User: The target is a bacterial lipoyl-binding domain-containing protein.

Target sequence: MSVKVKSEVVGSVWKCECETGQTVGEGDVLFIIESMKMEIPVEATHAGTVSEVLVKEGESIAEGQLLAVVDPA

Starting nanobody: QVQLQESGGGLVQPGGSLRLSCAASGFTVSRSFMNWVRQAPGEGREWVSSILGTNGTTRYADSVKGRFTIARDNVKNTLYLLMDSLKSDDTAVYYCARMRRGPIGDISGVGSWGQGTQVTVSS

Structure prediction before any mutation:
């Protein structure tokens, strides 16, 4: 079952820390979102392989927006 | 299992330097949201510094900016805090922490804490 990685806040992608095909572990930082003067990391909740990255640095993000998909190990 | 163990604290004179270490296991430090947090006697915990992501983005509390440096060693899976120009106000127990949720600087989202290492700055 793929795991959907979503932003919990409105903001913009300040840093993208992952790419398609990358192996990630639980707790790895995948993105850093800038929201209202705060820098909010988005972390992997499961170990696995990033199958999709759907946003890029600088992109505006809505609350709940899908950022990436991770296929669990 | 996630484990964090601090070391390197001690007694130092004002103006002195120390290097704190945090040995980590169960996760990869260089890809994680890592923090130093301190607690002075009789006070709440205060965020000190963060390093996160493979790019090594760093942030510092204003009270330590220019004097402290956060770093990490990917081979040893270890987080460091290099402290220079120490002041009596820096006296505290220093904790290594992995953040799971929340903005940089907000310690309410810490997922894992170390046991702490005491730093005492006194003349």
């Amino acid at each position: 079952m793929s795991v959907k990685v979503k932003s919990e806040v409105v903001g913009s992608v300040w840093k993208c820390e992952c790419e398609t095909g990358q192996t990630v572990g639980e707790g790895d930082v995948l993105f850093i979102i800038e929201s209202m003067k705060m820098e909010i990391p988005v972390e992997a909740t499961h170990a696995g392989t990033v199958s999709e990255v759907l946003v890029k640095e600088g992109e505006s993000i809505a609350e709940g927006q899908l950022l990436a998909v991770v296929d669990p190990a | 299992q996630v484990q964090l163990q601090e070391s390197g604290g001690g007694l130092v004179q004002p103006g002195g330097s120390l290097r704190l270490s945090c040995a980590a296991s169960g996760f990869t430090v260089s890809r994680s949201f890592m923090n130093w947090v301190r607690q002075a006697p009789g006070e709440g915990r205060e965020w000190v510094s963060s390093i996160l992501g493979t790019n090594g983005t760093t942030r510092y509390a204003d009270s330590v900016k220019g004097r402290f440096t956060i770093a990490r060693d990917n081979v040893k899976n270890t987080l460091y805090l290099l402290m220079d120009s120490l002041k009596s106000d820096d006296t505290a127990v220093y904790y290594c922490a992995r953040m799971r949720r929340g903005p940089i600087g907000d310690i309410s989202g810490v997922g894992s804490w170390g046991q702490g290492t005491q730093v005492t700055v006194s003349s």

Model: All structures and binding outcomes here are computed predictions, with no experiment behind them.

User: The first mutant changes the binder's proline 103 to asparagine, in CDR3. Pro103 rests against the target's Met38 and Ile40. What happens?

Model: It is a far poorer predicted binder, with no reliable placement on the target. A polar side chain probably suits those greasy neighbours badly, and losing proline's ring may loosen the loop. The starting design remains the template, meaning the best design so far.

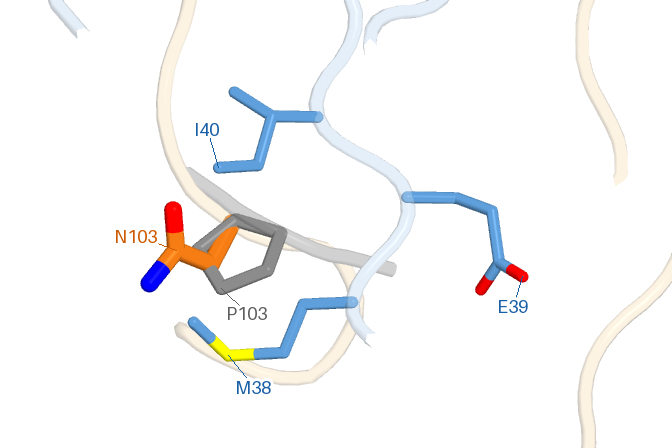
Proline 103 to asparagine, with the old side chain gray, the new one orange, and target Met38, Glu39 and Ile40 blue. Dashes in these pictures mark polar contacts in a single prediction; only those that persist from model to model count as bonds in the text.

User: In CDR2, Arg59 touches the target's Trp14 and forms a salt bridge with its Glu39. What about arginine 59 to aspartate?

Model: That gives a poorer predicted binder whose position is uncertain. Aspartate likely puts a repelling negative charge near Glu39.

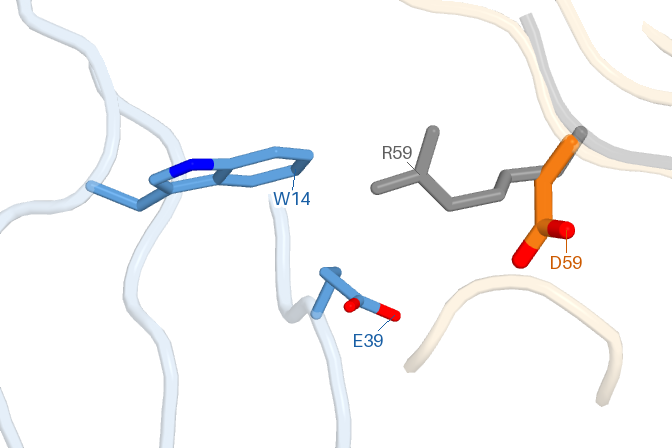
Arginine 59 to aspartate, beside target Trp14 and Glu39.

User: And glycine 53 to alanine? This CDR2 glycine only grazes the target's Glu17 and Val29.

Model: The mutant is a much poorer predicted binder and has no dependable pose. Such light contacts don't explain that; perhaps the loop needs glycine's backbone freedom or lacks room for a methyl group.

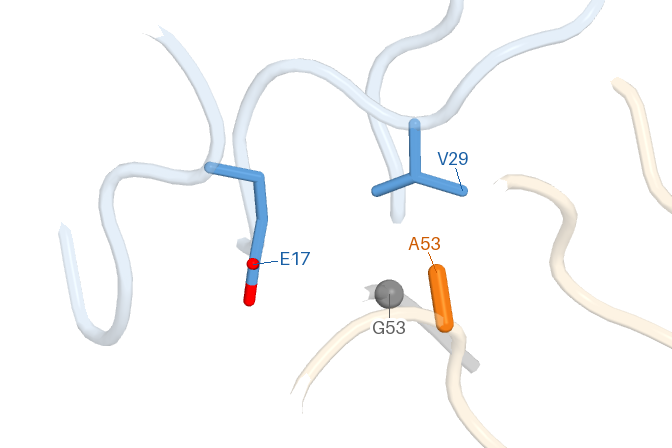
Glycine 53 to alanine, near target Glu17 and Val29.

User: How does arginine 59 to tyrosine fare, replacing the side chain that meets target Trp14 and Glu39?

Model: It is a poorer predicted binder, and no clear binding arrangement emerges. Neutral tyrosine cannot keep the salt bridge, which may be the cost.

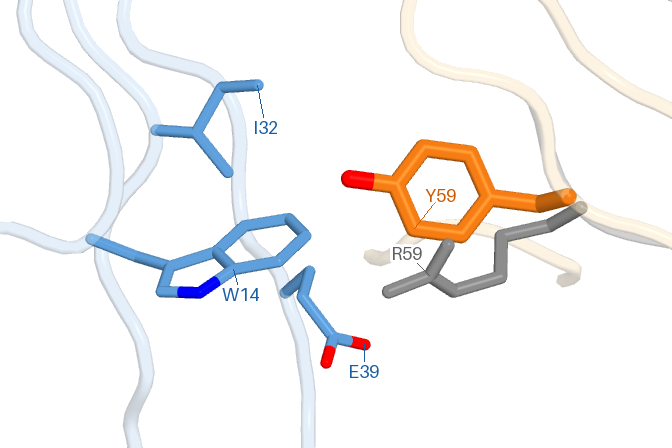
Arginine 59 to tyrosine, with target Trp14, Ile32 and Glu39.

User: Suppose we combine asparagine 55 to serine, arginine 59 to tyrosine and proline 103 to phenylalanine. Asn55, in CDR2, touches and hydrogen-bonds to target Glu17. Arg59 meets target Trp14 and Glu39, and Pro103 meets target Met38 and Ile40.

Model: Together they make a far poorer predicted binder that cannot be placed with confidence. The blame can't be divided among the swaps, though Tyr59 is already unfavorable alone.

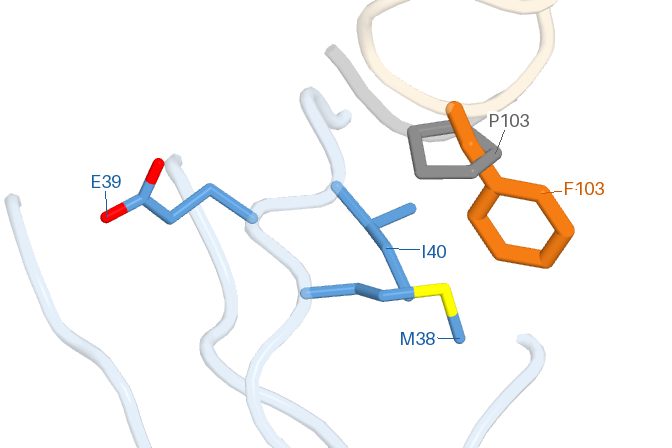
Proline 103 to phenylalanine, with target Met38, Glu39 and Ile40.

User: Leu52, in CDR2, lies against the target's Ile32 and Pro41. What does leucine 52 to valine do?

Model: This mutant is a far better predicted binder and becomes the template. Val52 keeps those contacts and adds target Val29. The shorter, beta-branched side chain seems to fit this hydrophobic patch more snugly.

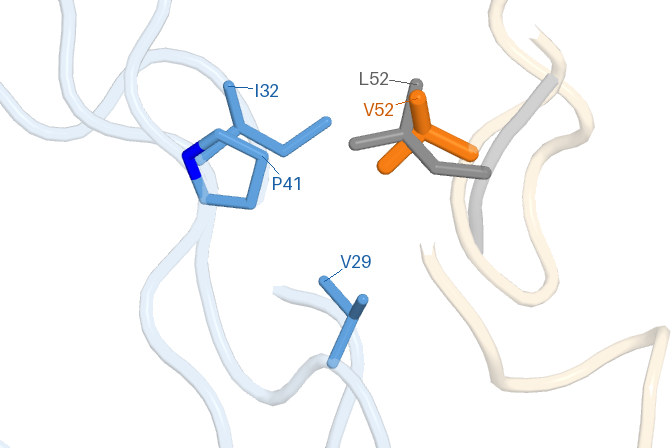
Leucine 52 to valine, among target Val29, Ile32 and Pro41.

User: With Val52 in place, Arg59 forms a salt bridge with target Glu39. How does arginine 59 to tyrosine do here?

Model: It is a much poorer predicted binder than the template. Tyr59 leans on Glu39, but that contact apparently cannot replace the charge pairing.

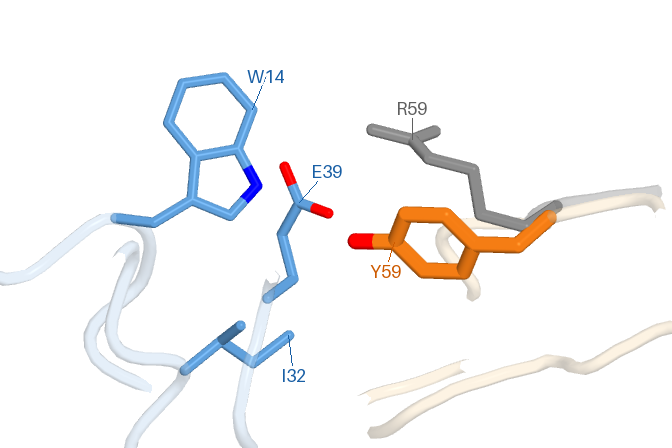
Arginine 59 to tyrosine, near target Trp14, Ile32 and Glu39.

User: What about threonine 57 to serine? Thr57, in CDR2, sits against the target's Trp14.

Model: The result is a far poorer predicted binder. Ser57 still touches Trp14, so the contacts leave the drop unexplained. Threonine's branch may steady the loop or cover the ring better.

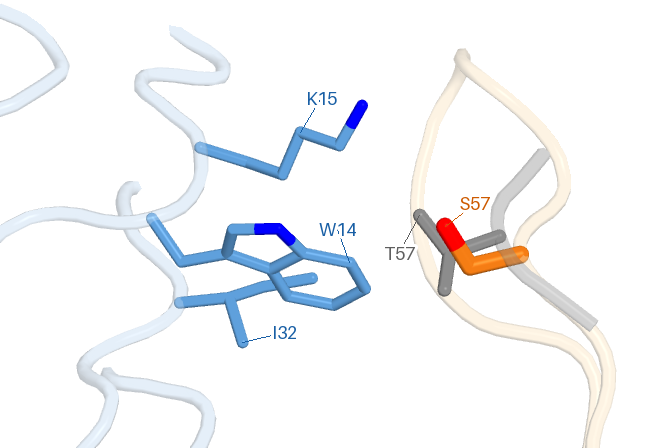
Threonine 57 to serine, with target Trp14, Lys15 and Ile32.

User: And threonine 57 to alanine, at that same contact with target Trp14?

Model: That is a poorer predicted binder too, although Ala57 also reaches Trp14. Serine keeps a hydroxyl and suffers more, so threonine's branched shape probably matters more than its hydroxyl.

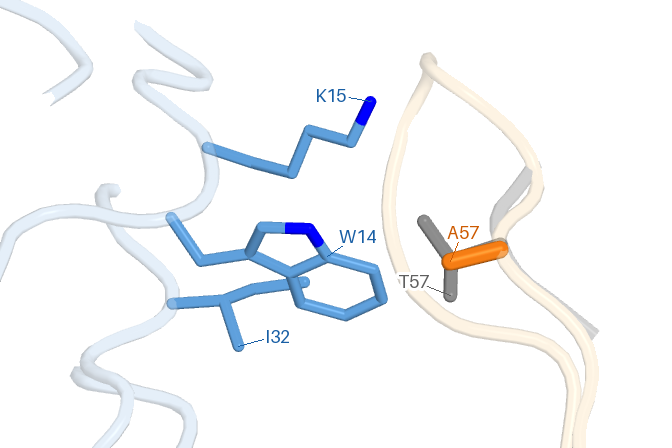
Threonine 57 to alanine, with target Trp14, Lys15 and Ile32.

User: Val52 nestles against target Val29, Ile32 and Pro41. What comes of valine 52 to serine?

Model: A far poorer predicted binder, without a trustworthy pose. Being smaller than leucine is evidently not enough; the patch likely needs a nonpolar partner.

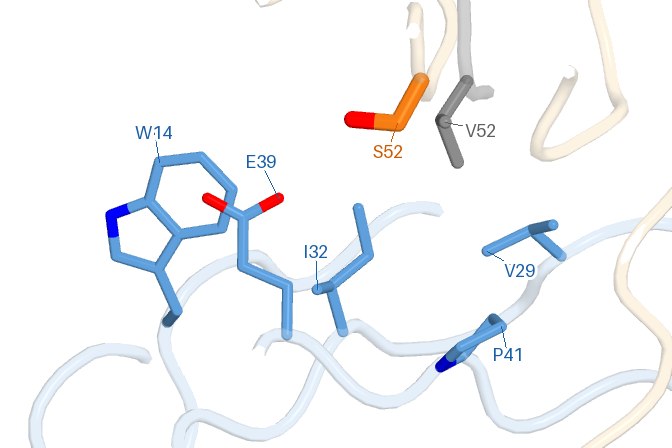
Valine 52 to serine, amid target Trp14, Val29, Ile32, Glu39 and Pro41.

User: How about arginine 59 to glutamine, at the salt bridge with target Glu39?

Model: The swap yields a poorer predicted binder. Gln59 hydrogen-bonds to Glu39, but a neutral partner presumably offers less than a positive one.

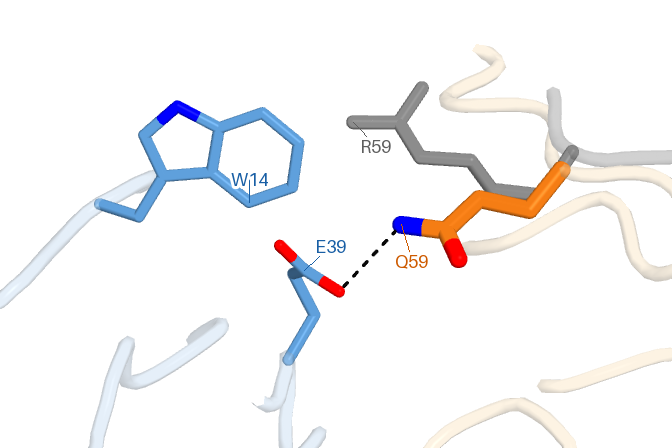
Arginine 59 to glutamine, beside target Trp14 and Glu39.

User: Another mutant combines phenylalanine 33 to tryptophan, asparagine 55 to serine and arginine 59 to tyrosine. Phe33, in CDR1, rests on target Pro41, Asn55 touches and hydrogen-bonds to target Glu17, and Arg59 pairs with target Glu39. How does it do?

Model: It is a better predicted binder, so all three swaps enter the template. Trp33 stays on Pro41, Ser55 keeps the hydrogen bonding to Glu17 without the packing, and Tyr59 lies against Glu39. Elsewhere, binder Arg100 gains packing against target Glu43, while Val52 loses target Pro41 and Pro103 loses target Ile40. This mutant alone cannot show which swap helps.

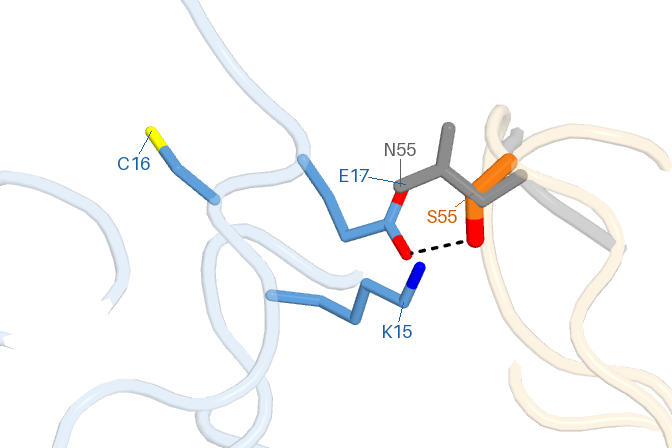
Asparagine 55 to serine, with target Lys15, Cys16 and Glu17.

User: What if we change only tryptophan 33 to phenylalanine, where the ring meets target Pro41?

Model: Then it is a far poorer predicted binder. Phe33 still touches Pro41 and Pro103 regains target Ile40, but Arg100 loses its packing on target Glu43. This isolates Trp33 as important here, perhaps because its larger ring fills the space better and influences how CDR3 sits.

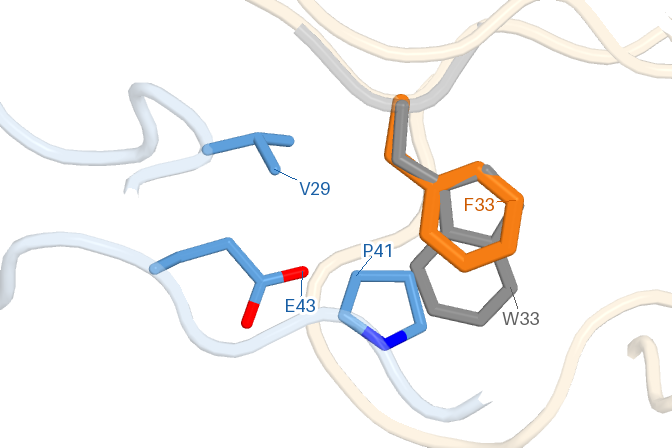
Tryptophan 33 to phenylalanine, near target Val29, Pro41 and Glu43.

User: Ile104, in CDR3, touches target Glu39 and Pro41, and its backbone hydrogen-bonds to that of Glu39. What about isoleucine 104 to tyrosine?

Model: The mutant is a much poorer predicted binder, with no convincing placement. The bulky ring may keep the backbones from pairing.

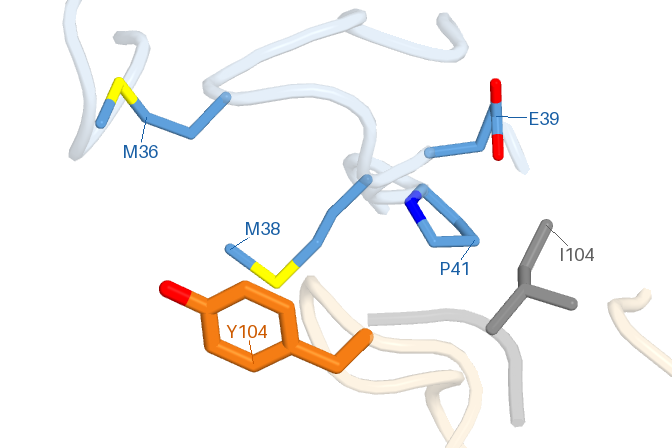
Isoleucine 104 to tyrosine, laid onto the template's pose, with target Met36, Met38, Glu39 and Pro41.

User: The template's Tyr59 lies against target Glu39. What does tyrosine 59 to arginine give?

Model: A better predicted binder, which becomes the template and keeps Trp33, Val52 and Ser55. The salt bridge with Glu39 returns. A preference for positive charge would fit every single swap at this position, and it suggests the earlier combination gains despite its tyrosine.

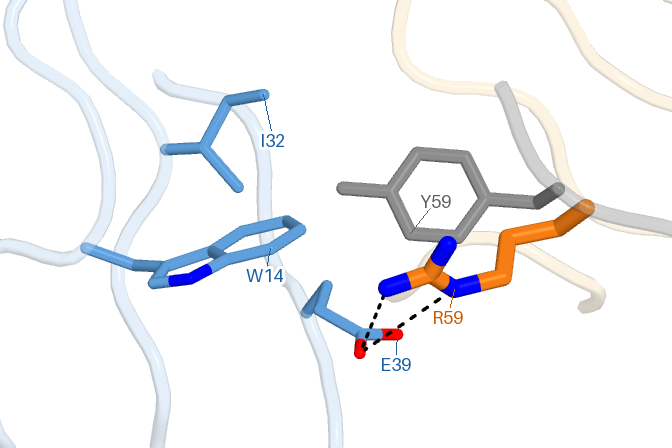
Tyrosine 59 to arginine, with target Trp14, Ile32 and Glu39.

User: And glycine 102 to lysine? This CDR3 glycine just brushes target Ile40 and Pro41.

Model: It is a far poorer predicted binder. Lys102 only skims target Glu39, Ile40 and Pro41, while binder Arg101 gains a hydrogen bond to the backbone of target Lys6 and Pro103 picks up Ile40. These contacts don't account for the loss; the loop may depend on glycine's flexibility.

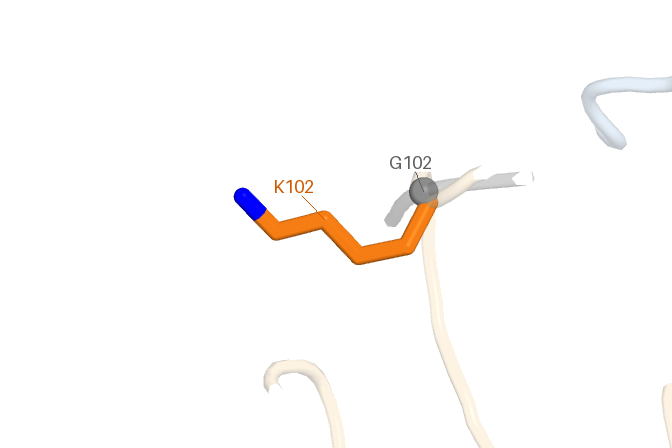
Glycine 102 to lysine, with no target residue close enough to be drawn.

User: What happens with isoleucine 104 to asparagine, given Ile104's backbone bond to target Glu39 and its packing against Glu39 and Pro41?

Model: That makes a much poorer predicted binder whose pose is unresolved. Taken with tyrosine, it suggests this position needs a nonpolar side chain of moderate size to support the backbone pairing.

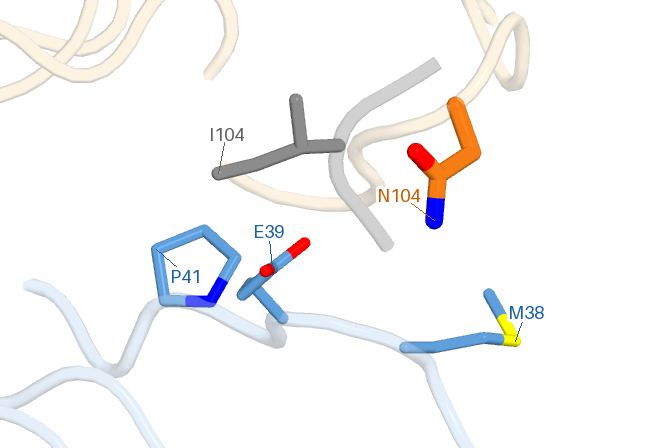
Isoleucine 104 to asparagine, beside target Met38, Glu39 and Pro41.

User: Arg98, in CDR3, hydrogen-bonds to the backbone of target Glu26. How does arginine 98 to lysine fare?

Model: Despite keeping the charge, it is a far poorer predicted binder. Lys98 loses that bond and hardly reaches target Gly27 and Glu43. Binder Arg100 loses its salt bridge with Glu26 and its packing on Glu43, and binder Arg101 loses its backbone hydrogen bond to Glu43, although Arg59 gains contact with target Trp14. Arginine's guanidinium group probably anchors this stretch of CDR3.

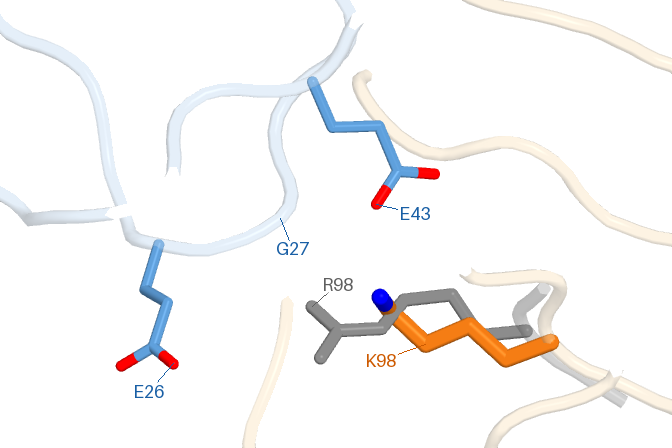
Arginine 98 to lysine, with target Glu26, Gly27 and Glu43.

User: Which design is best overall?

Model: The template carrying phenylalanine 33 to tryptophan, leucine 52 to valine and asparagine 55 to serine. It is a far better predicted binder than the start, with a confidently modelled interface.

Its sequence: QVQLQESGGGLVQPGGSLRLSCAASGFTVSRSWMNWVRQAPGEGREWVSSIVGTSGTTRYADSVKGRFTIARDNVKNTLYLLMDSLKSDDTAVYYCARMRRGPIGDISGVGSWGQGTQVTVSS

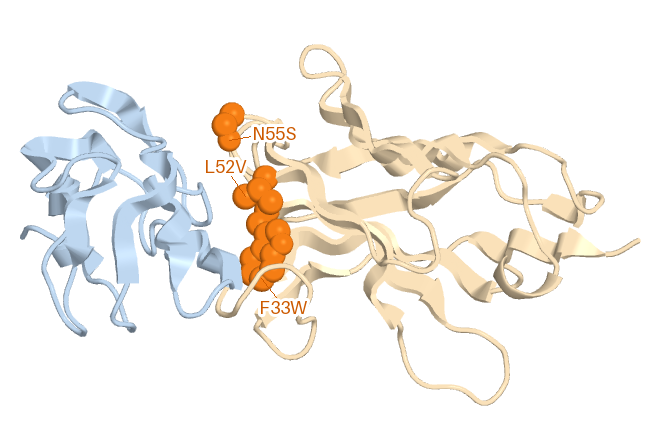
The whole final complex, with the target pale blue, the binder pale orange, and side chains that differ from the start as orange spheres.

User: So what does this target want from a binder?

Model: The predictions favor closely fitted nonpolar groups on the target's Val29, Ile32 and Pro41: a compact valine at binder position 52, a broad tryptophan at 33, and isoleucine at 104, whose backbone pairs with target Glu39. They also favor Thr57 against target Trp14 and Pro103 against target Met38.

Around that patch the target is acidic. Arginine is preferred at 59, facing target Glu39, and at 98, facing the backbone of target Glu26. Binder Arg31 and Arg100 pair with target Asp28 and Glu26 respectively, and binder Thr54 and Ser55 hydrogen-bond to target Glu17, though no swap tests these on their own.

The predictions argue against neutral or acidic replacements at 59, polar ones at 52, 103 and 104, and added side chains at Gly53 and Gly102. Even conservative swaps, such as serine at 57 or lysine at 98, carry a large predicted cost.